# Binding a thiamine-binding protein domain along its strand edge

The edge of a β-strand poses a chemical problem. Its backbone amides and carbonyls need hydrogen-bond partners in the right register, while the greasy side chains beside them need cover from water. A binder has to supply both and still hold its own fold. Our target, a thiamine-binding protein domain-containing protein from Hyphomicrobiales, offers such an edge.

Target sequence: MRVSADLCIVPMGVGPSVSPYVREIKGIIESSGLTATMHPNGTNIEGELSEICALAERCEARLAELGVQRTFFTLIFSTRRDKDQSMADKLAAVS

Starting design, an 84-residue minibinder: GLRAEQRENGGLMLLIEMDDDNPATDEELESALRVLRSFYDSLADAYDEAAAEGDESDMAHLEMHMGKVSAIIEFIEDELAARQ

A model of the two together, with the target as the first chain:
Amino acid sequence: MRVSADLCIVPMGVGPSVSPYVREIKGIIESSGLTATMHPNGTNIEGELSEICALAERCEARLAELGVQRTFFTLIFSTRRDKDQSMADKLAAVS
Amino acid sequence: GLRAEQRENGGLMLLIEMDDDNPATDEELESALRVLRSFYDSLADAYDEAAAEGDESDMAHLEMHMGKVSAIIEFIEDELAARQ
């Protein structure tokens, strides 16, 4: 099932510099082969739902390897097939 | 339809599935709200812990995530209100 999704990942307790962790996650997303567009409130990812879920789990596993003890994830996706813009895209734009 | 699910798989994950081709029922919206509010409470608890420790970096990141989740909650609350 092909979807458009918004993935937001928040590593906690890592001090004032989160850039190394964000860089690691960016690398994983870029290496996935999925179409991704990063924005200030998350990353839009297009692909098979199972692959996007596996990507999110891989990001969590990598952060755990780096010593991150608590992470919050939000994954919002739409299965709508008859329009260009999904609810996930609309919600990703809100803030 | 609309479905929300909270998973704990190394981290705390909120999954939200939207199907705009099939309007969500009132029960689906209310069920999703319960999950979303529970997830928001987890973020708020983490925010209070960060505030008690003076961890401004965590507070800022939690506040951003809380704002995103709150916007989704408000969207669903507005939809339920419109149906009454």

The binder's second strand pairs with the target strand from T71 to F77. Both binder helices meet target F72, and the second also reaches target V10, M12 and L91. Every structure and outcome we discuss comes from comparing computer predictions, with nothing measured. Each step edits the binder and is judged against the working design, the strongest one predicted up to that point.

## 1. G10→Y and L14→N

Loop residue G10 grazes target E60, while L14, in the pairing strand, makes backbone hydrogen bonds with target F73 and L75. Predicted binding is far weaker, so we keep the starting design.

The variant has no reliable placement on the target. Asparagine is a poor strand former, and tyrosine restricts a flexible loop; either could be responsible.

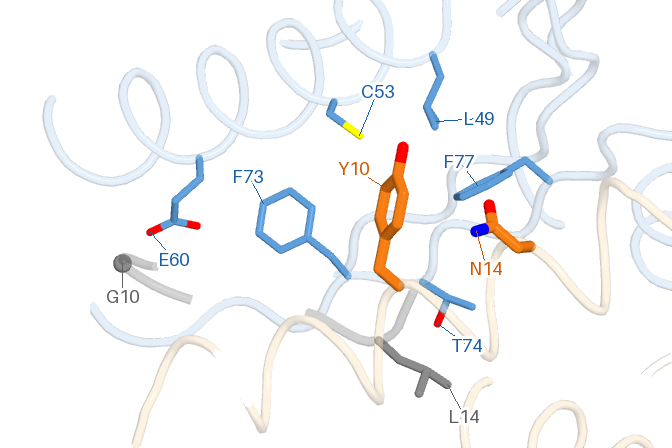
L14→N and G10→Y overlaid on the earlier pose near target E60, F73 and T74, with old side chains gray, new ones orange and target residues blue. Each close-up shows one of several predicted models, with close polar atoms joined by dashes; the text follows the consensus of the predictions, so the two can differ.

## 2. L12→D and I16→T

Both positions belong to the pairing strand. L12 bonds to the backbone of target T71 and F73 and leans on F72; I16 bonds to L75 and F77 and leans on I76. The pair is computed to be highly unfavorable and is dropped.

No trustworthy complex emerges. Burying a charge and a hydroxyl beside hydrophobic residues may cost too much.

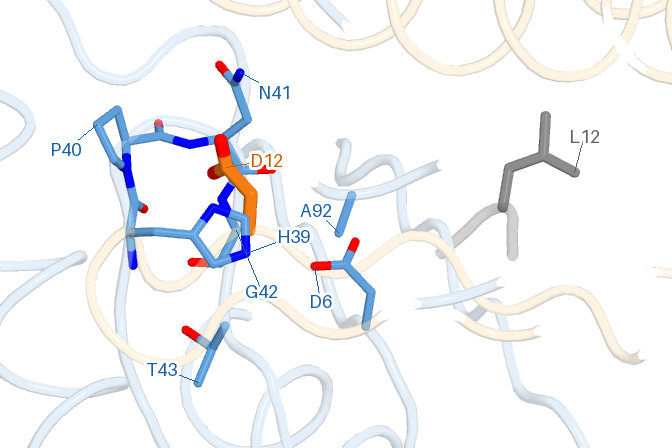
L12→D overlaid on the earlier pose, with target D6, H39, N41 and G42.

## 3. L43→I and I72→A

L43, in the first helix, rests against target F72, and I72, in the second, against target L91. This variant underperforms in silico and is set aside.

Isoleucine still meets F72, but alanine hardly reaches L91. The binder shifts, gaining some contacts while its L12 loses the backbone bond to target T71. Reduced hydrophobic support may let it slide.

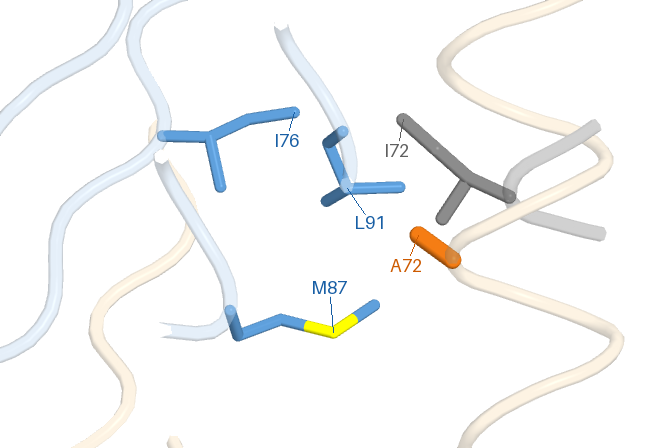
I72→A beside target I76, M87 and L91.

## 4. S57→H and H65→T

In the second helix, S57 hydrogen-bonds to the backbone of target G15. H65 contacts target V10 and F72 and hydrogen-bonds to T74. Together the edits are expected to enhance affinity, and both enter the working design.

H57 lies against target G15 and P16, while T65 only brushes V10 and T74. Binder F39 now reaches T74, and binder H61 reaches V10. Removing a bulky polar ring may let these neighbors settle closer, though H57 could matter as much.

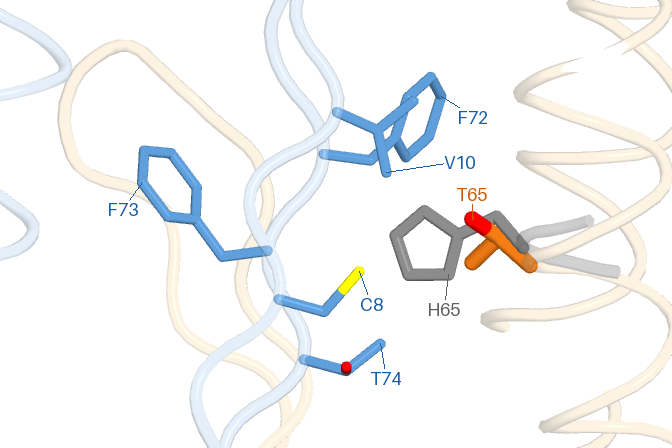
H65→T among target C8, V10, F72 and T74.

## 5. E17→F and E49→W

Strand residue E17 lies against target F77, and E49, in the first helix, forms a salt bridge with target R70. Predicted binding is weaker, and neither edit is kept.

F17 maintains the contact with F77, whereas W49 finds no lasting partner. The lost salt bridge is a plausible cost.

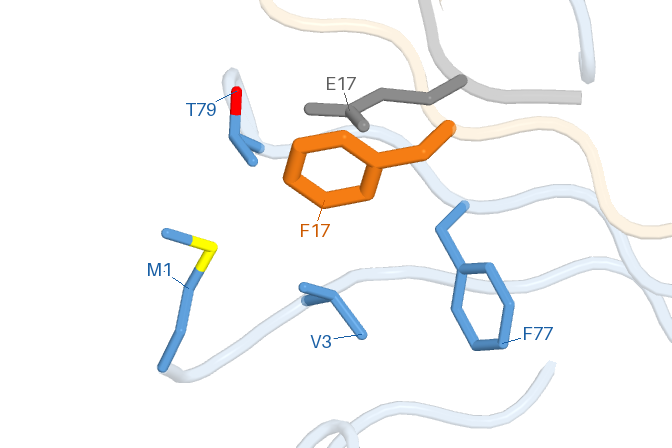
E17→F near target V3, F77 and T79.

## 6. L12→F and M64→H

L12 pairs with target T71 and F73 and touches F72; M64, in the second helix, skims target C8 and N41. The variant underperforms badly in silico and goes no further.

Its position on the target is uncertain. A rigid ring might crowd F72, but we cannot separate that from the histidine's effect.

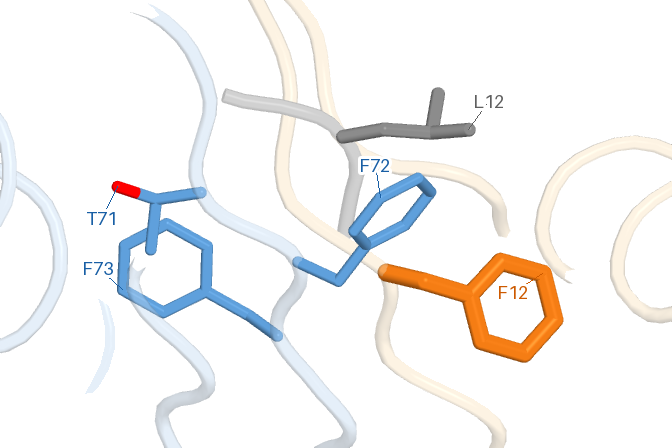
L12→F overlaid on the earlier pose, beside target T71, F72 and F73.

## 7. M18→Y, N22→D and T65→L

M18 ends the paired stretch, bonding to the backbone of target F77 and contacting M87, A88 and L91. Loop residue N22 has no persistent partner, and T65 brushes target V10 and T74. Predicted binding is essentially unchanged, so the working design stands.

Y18 adds hydrogen bonds to the backbone of target T79 and A88, L65 meets target V10 and F72, and D22 stays unengaged. Binder N9 loses its hydrogen bond to target E57, so gains and losses may cancel.

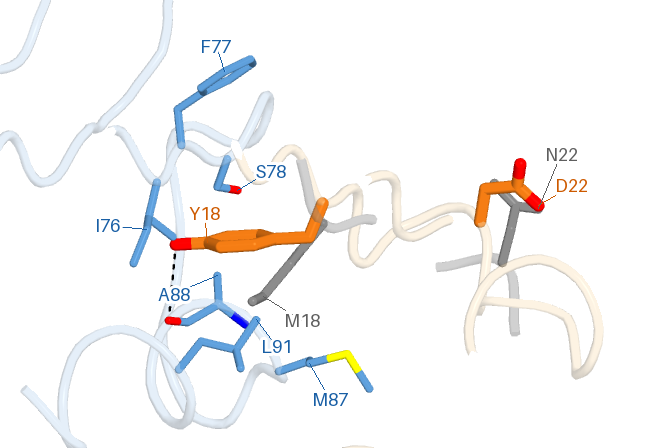
M18→Y and N22→D, with target F77, S78, A88 and L91.

## 8. N9→A and I16→V

Loop residue N9 hydrogen-bonds to target E57. I16 pairs with target L75 and F77 and rests on I76. These edits are expected to reduce affinity, and we leave them behind.

Alanine cannot make the side-chain bond. V16 now pairs with target F77 and T79 and loses I76, suggesting a slipped strand register, although either edit could cause that.

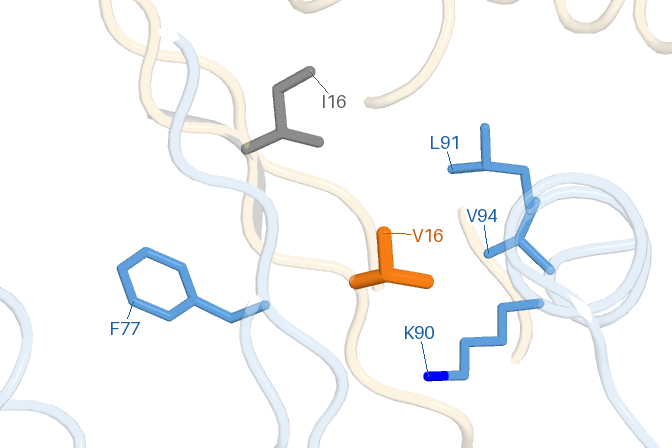
I16→V near target F77, L91 and V94, with the old binder overlaid on the new pose.

## 9. F39→N and E49→D

In the first helix, F39 covers target F72 and T74, and E49 pairs its charge with target R70. The result is computed to be strongly unfavorable and is discarded.

No dependable binding mode appears. Asparagine probably cannot replace the aromatic cover, and aspartate keeps the charge but shortens its reach.

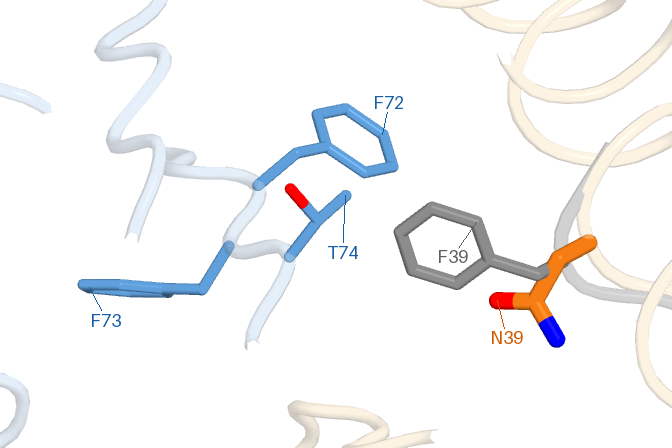
F39→N overlaid on the earlier pose, beside target F72, F73 and T74.

## 10. L43→G and A46→L

These residues sit one helical turn apart, and both touch target F72. Predicted binding is much weaker, leaving the working design as it is.

G43 nearly loses F72, while L46 contacts both F72 and target R70. Added bulk apparently cannot make up for a gap one turn away, and glycine may also loosen the helix.

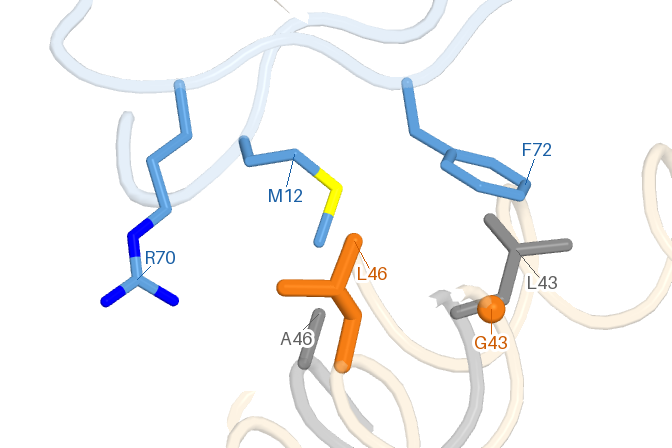
A46→L and L43→G around target M12, R70 and F72.

## 11. M18→V and D20→V

M18 reaches target M87, A88 and L91, and loop residue D20 hydrogen-bonds to the backbone of M87. In silico the pair underperforms, so it is not retained.

V18 keeps its backbone bond to target F77 but touches S78 and V94 instead, and V20 makes only glancing contacts. Short, branched side chains seem unable to hold the target's helix in the same way.

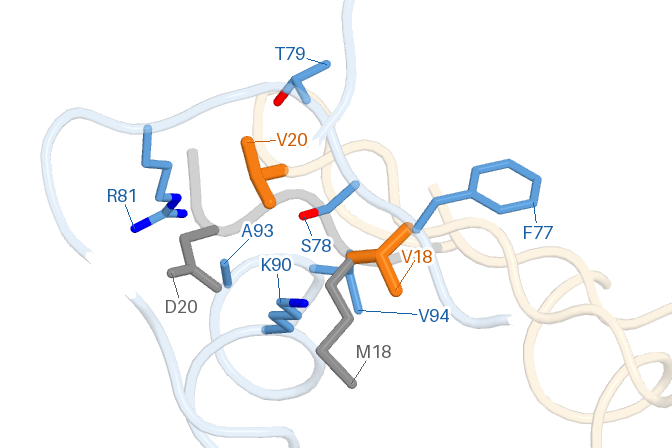
M18→V and D20→V near target F77, S78, T79 and V94.

## 12. G11→H, L12→S and T65→M

Loop residue G11 grazes target E60, T71 and F73. L12 pairs with T71 and F73 and touches F72, while T65 lightly meets target V10 and T74. The trio outperforms in silico, and all three edits join the working design.

H11 now rests against the residues glycine grazed, and S12 preserves leucine's contacts. M65 spreads across target C8, V10, F72, F73 and T74, and binder M64 and K68 also reach C8. Flexible methionine plausibly fits this uneven sheet surface, but the credit belongs to the set.

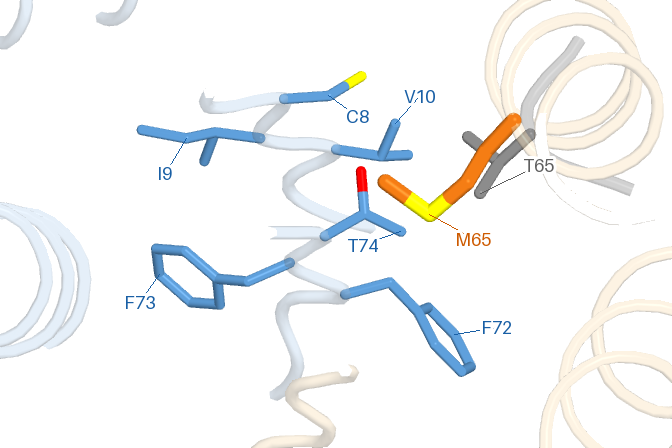
T65→M against target C8, V10, F72, F73 and T74.

## 13. H11→R, D20→S and D21→F

All three sit in loops. H11 contacts target E60, T71 and F73, D20 brushes target M87, and D21 forms a salt bridge with target R80. We expect reduced affinity from this prediction and keep the working design.

R11 and S20 touch the target only lightly, and F21 leans on R80 without a charge to offer. Losing histidine's fit, the salt bridge or both could explain it.

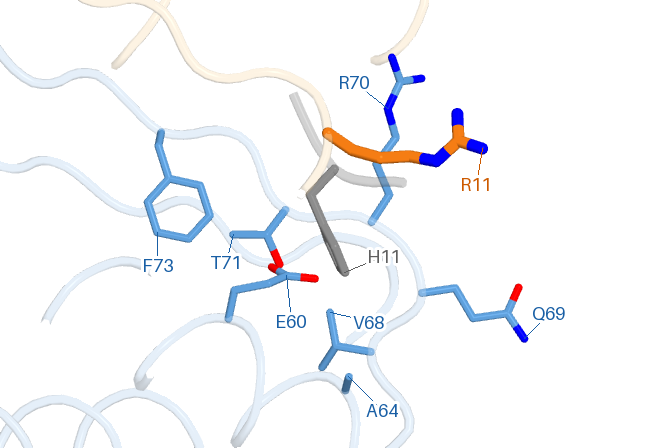
H11→R near target E60, T71 and F73.

## 14. E17→P and A71→I

E17 lies against target F77 and T79, while A71, in the second helix, makes no consistent contact. The combination is computed to be severely unfavorable and is dropped.

The complex cannot be modelled with confidence. Proline lacks an amide hydrogen and constrains the backbone, so it probably distorts the pairing strand.

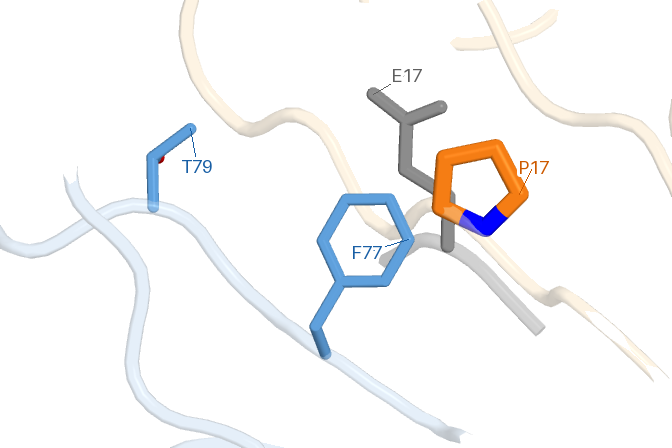
E17→P beside target F77 and T79.

## 15. L43→Q and A71→M

L43 rests on target F72, and A71 remains without a partner. Predicted binding is far weaker, and neither edit carries forward.

Q43 still touches F72 and M71 reaches target V94, while binder K68 loses target C8. The contacts alone hardly explain so large a drop. A polar amide may be a poor substitute for leucine between binder core and interface.

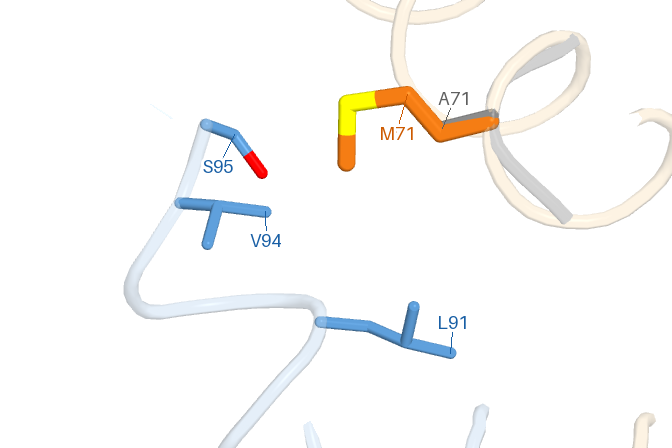
A71→M near target L91, V94 and S95.

## 16. I16→V and E17→F

I16 pairs with target L75 and F77 and contacts I76; E17 touches target F77 and T79. This pair is expected to enhance affinity and becomes part of the working design.

V16 holds the register and the I76 contact, while F17 lies against target L49 and F77, a hydrophobic patch that plausibly suits a ring better than a carboxylate. Binder H11 and D20 gain hydrogen bonds to target T71 and T79, respectively. Both edits appeared earlier in losing variants, so their companions or background evidently matter.

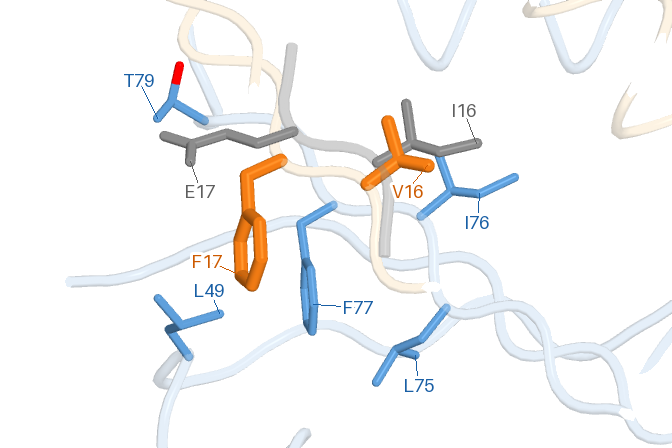
I16→V and E17→F with target L49, L75, I76 and F77.

## 17. M18→Y and H61→R

M18 pairs with target F77 and T79 and contacts S78, M87 and L91. H61, in the second helix, touches target V10. The variant performs about equally in silico, so we stay with the working design.

Y18 keeps the pairing and L91 but gives up S78 and M87. R61 retains V10, adds target V18 and bonds to the backbone of target G15. It looks like an even trade.

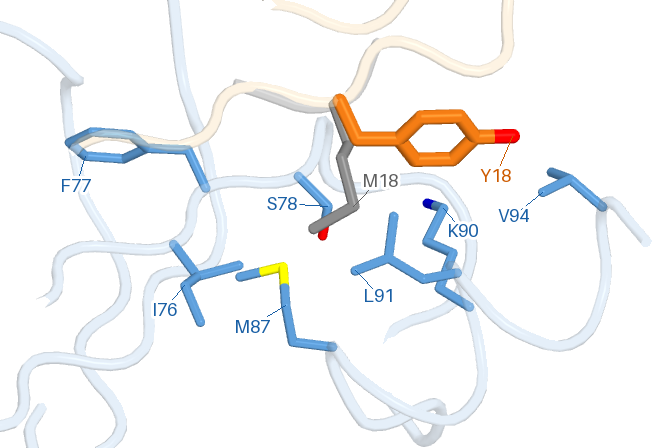
M18→Y among target F77, S78, M87 and L91.

## 18. M65→F and I72→Q

M65 spans target C8 to V10 and F72 to T74, and binder I72 rests on target I76. Predicted binding is much weaker, and both edits are rejected.

F65 loses target I9 and F73, and Q72 moves from I76 to L91. Binder R7 also loses a salt bridge with target E57. A stiff ring may fit less well than methionine, or glutamine may be too polar for its surroundings.

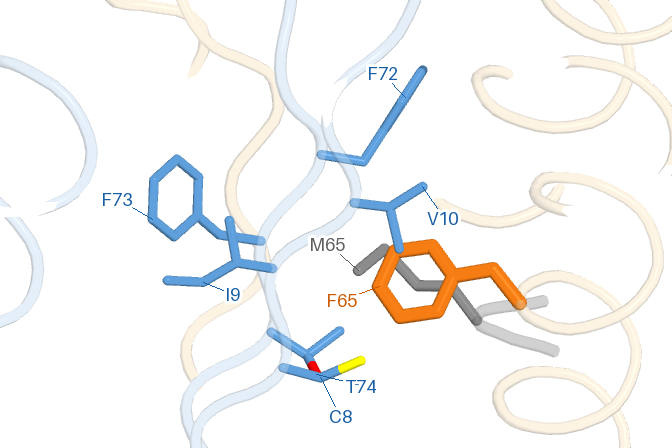
M65→F against target C8, V10, F72 and T74.

## 19. R7→L and V16→I

R7, in the first strand, forms the salt bridge with target E57. V16 pairs with target L75 and F77 and touches I76. The computed effect is neutral, and the working design is retained.

L7 disengages, I16 reproduces valine's contacts, and binder I72 loses target I76. The salt bridge therefore seems dispensable, unless isoleucine compensates.

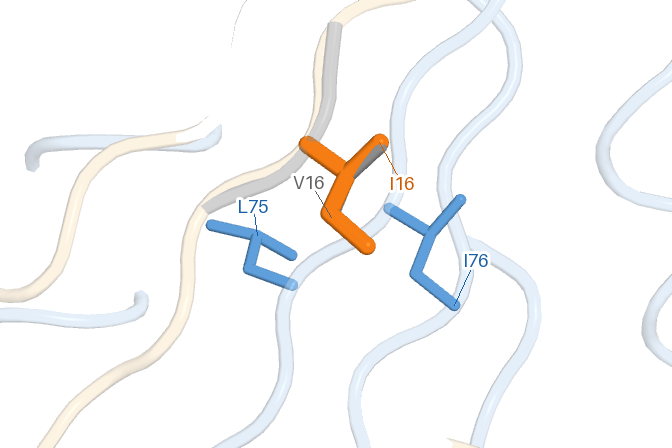
V16→I beside target L75 and I76.

## What this target wants

The best design comes from step 16 and carries G11→H, L12→S, I16→V, E17→F, S57→H and H65→M. It far outperforms the start in silico, with a confidently predicted interface.

Final sequence: GLRAEQRENGHSMLLVFMDDDNPATDEELESALRVLRSFYDSLADAYDEAAAEGDEHDMAHLEMMMGKVSAIIEFIEDELAARQ

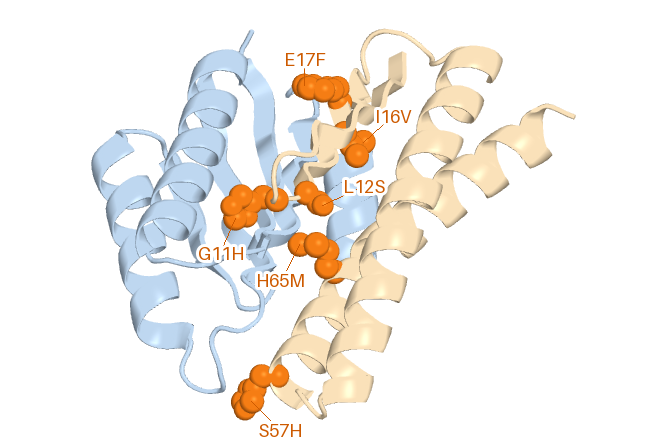
The whole final complex, with the target pale blue, the binder pale orange and side chains that differ from the start as orange spheres.

Because the edits came in groups, advice on single positions is inference. The predictions favor an unbroken binder strand, with positions 12, 14, 16 and 18 pairing along target T71 to T79. They accept serine or leucine at 12, leucine at 14, valine or isoleucine at 16, and methionine or tyrosine at 18. Histidine at 11 and phenylalanine at 17 add side-chain contacts on either end.

The helices are favored when they provide hydrophobic cover: binder F39, L43 and A46 around target F72, flexible M65 across the sheet, and I72 by target I76. At the rim, the preferred design places H57 against target P16 and keeps the acidic D21 and E49.

The predictions disfavor variants with proline, aspartate or asparagine in the pairing strand, phenylalanine at 12, or smaller or polar replacements at binder 39, 43 and 72. Above all, they favor keeping the strand in register and its greasy neighbors snugly covered.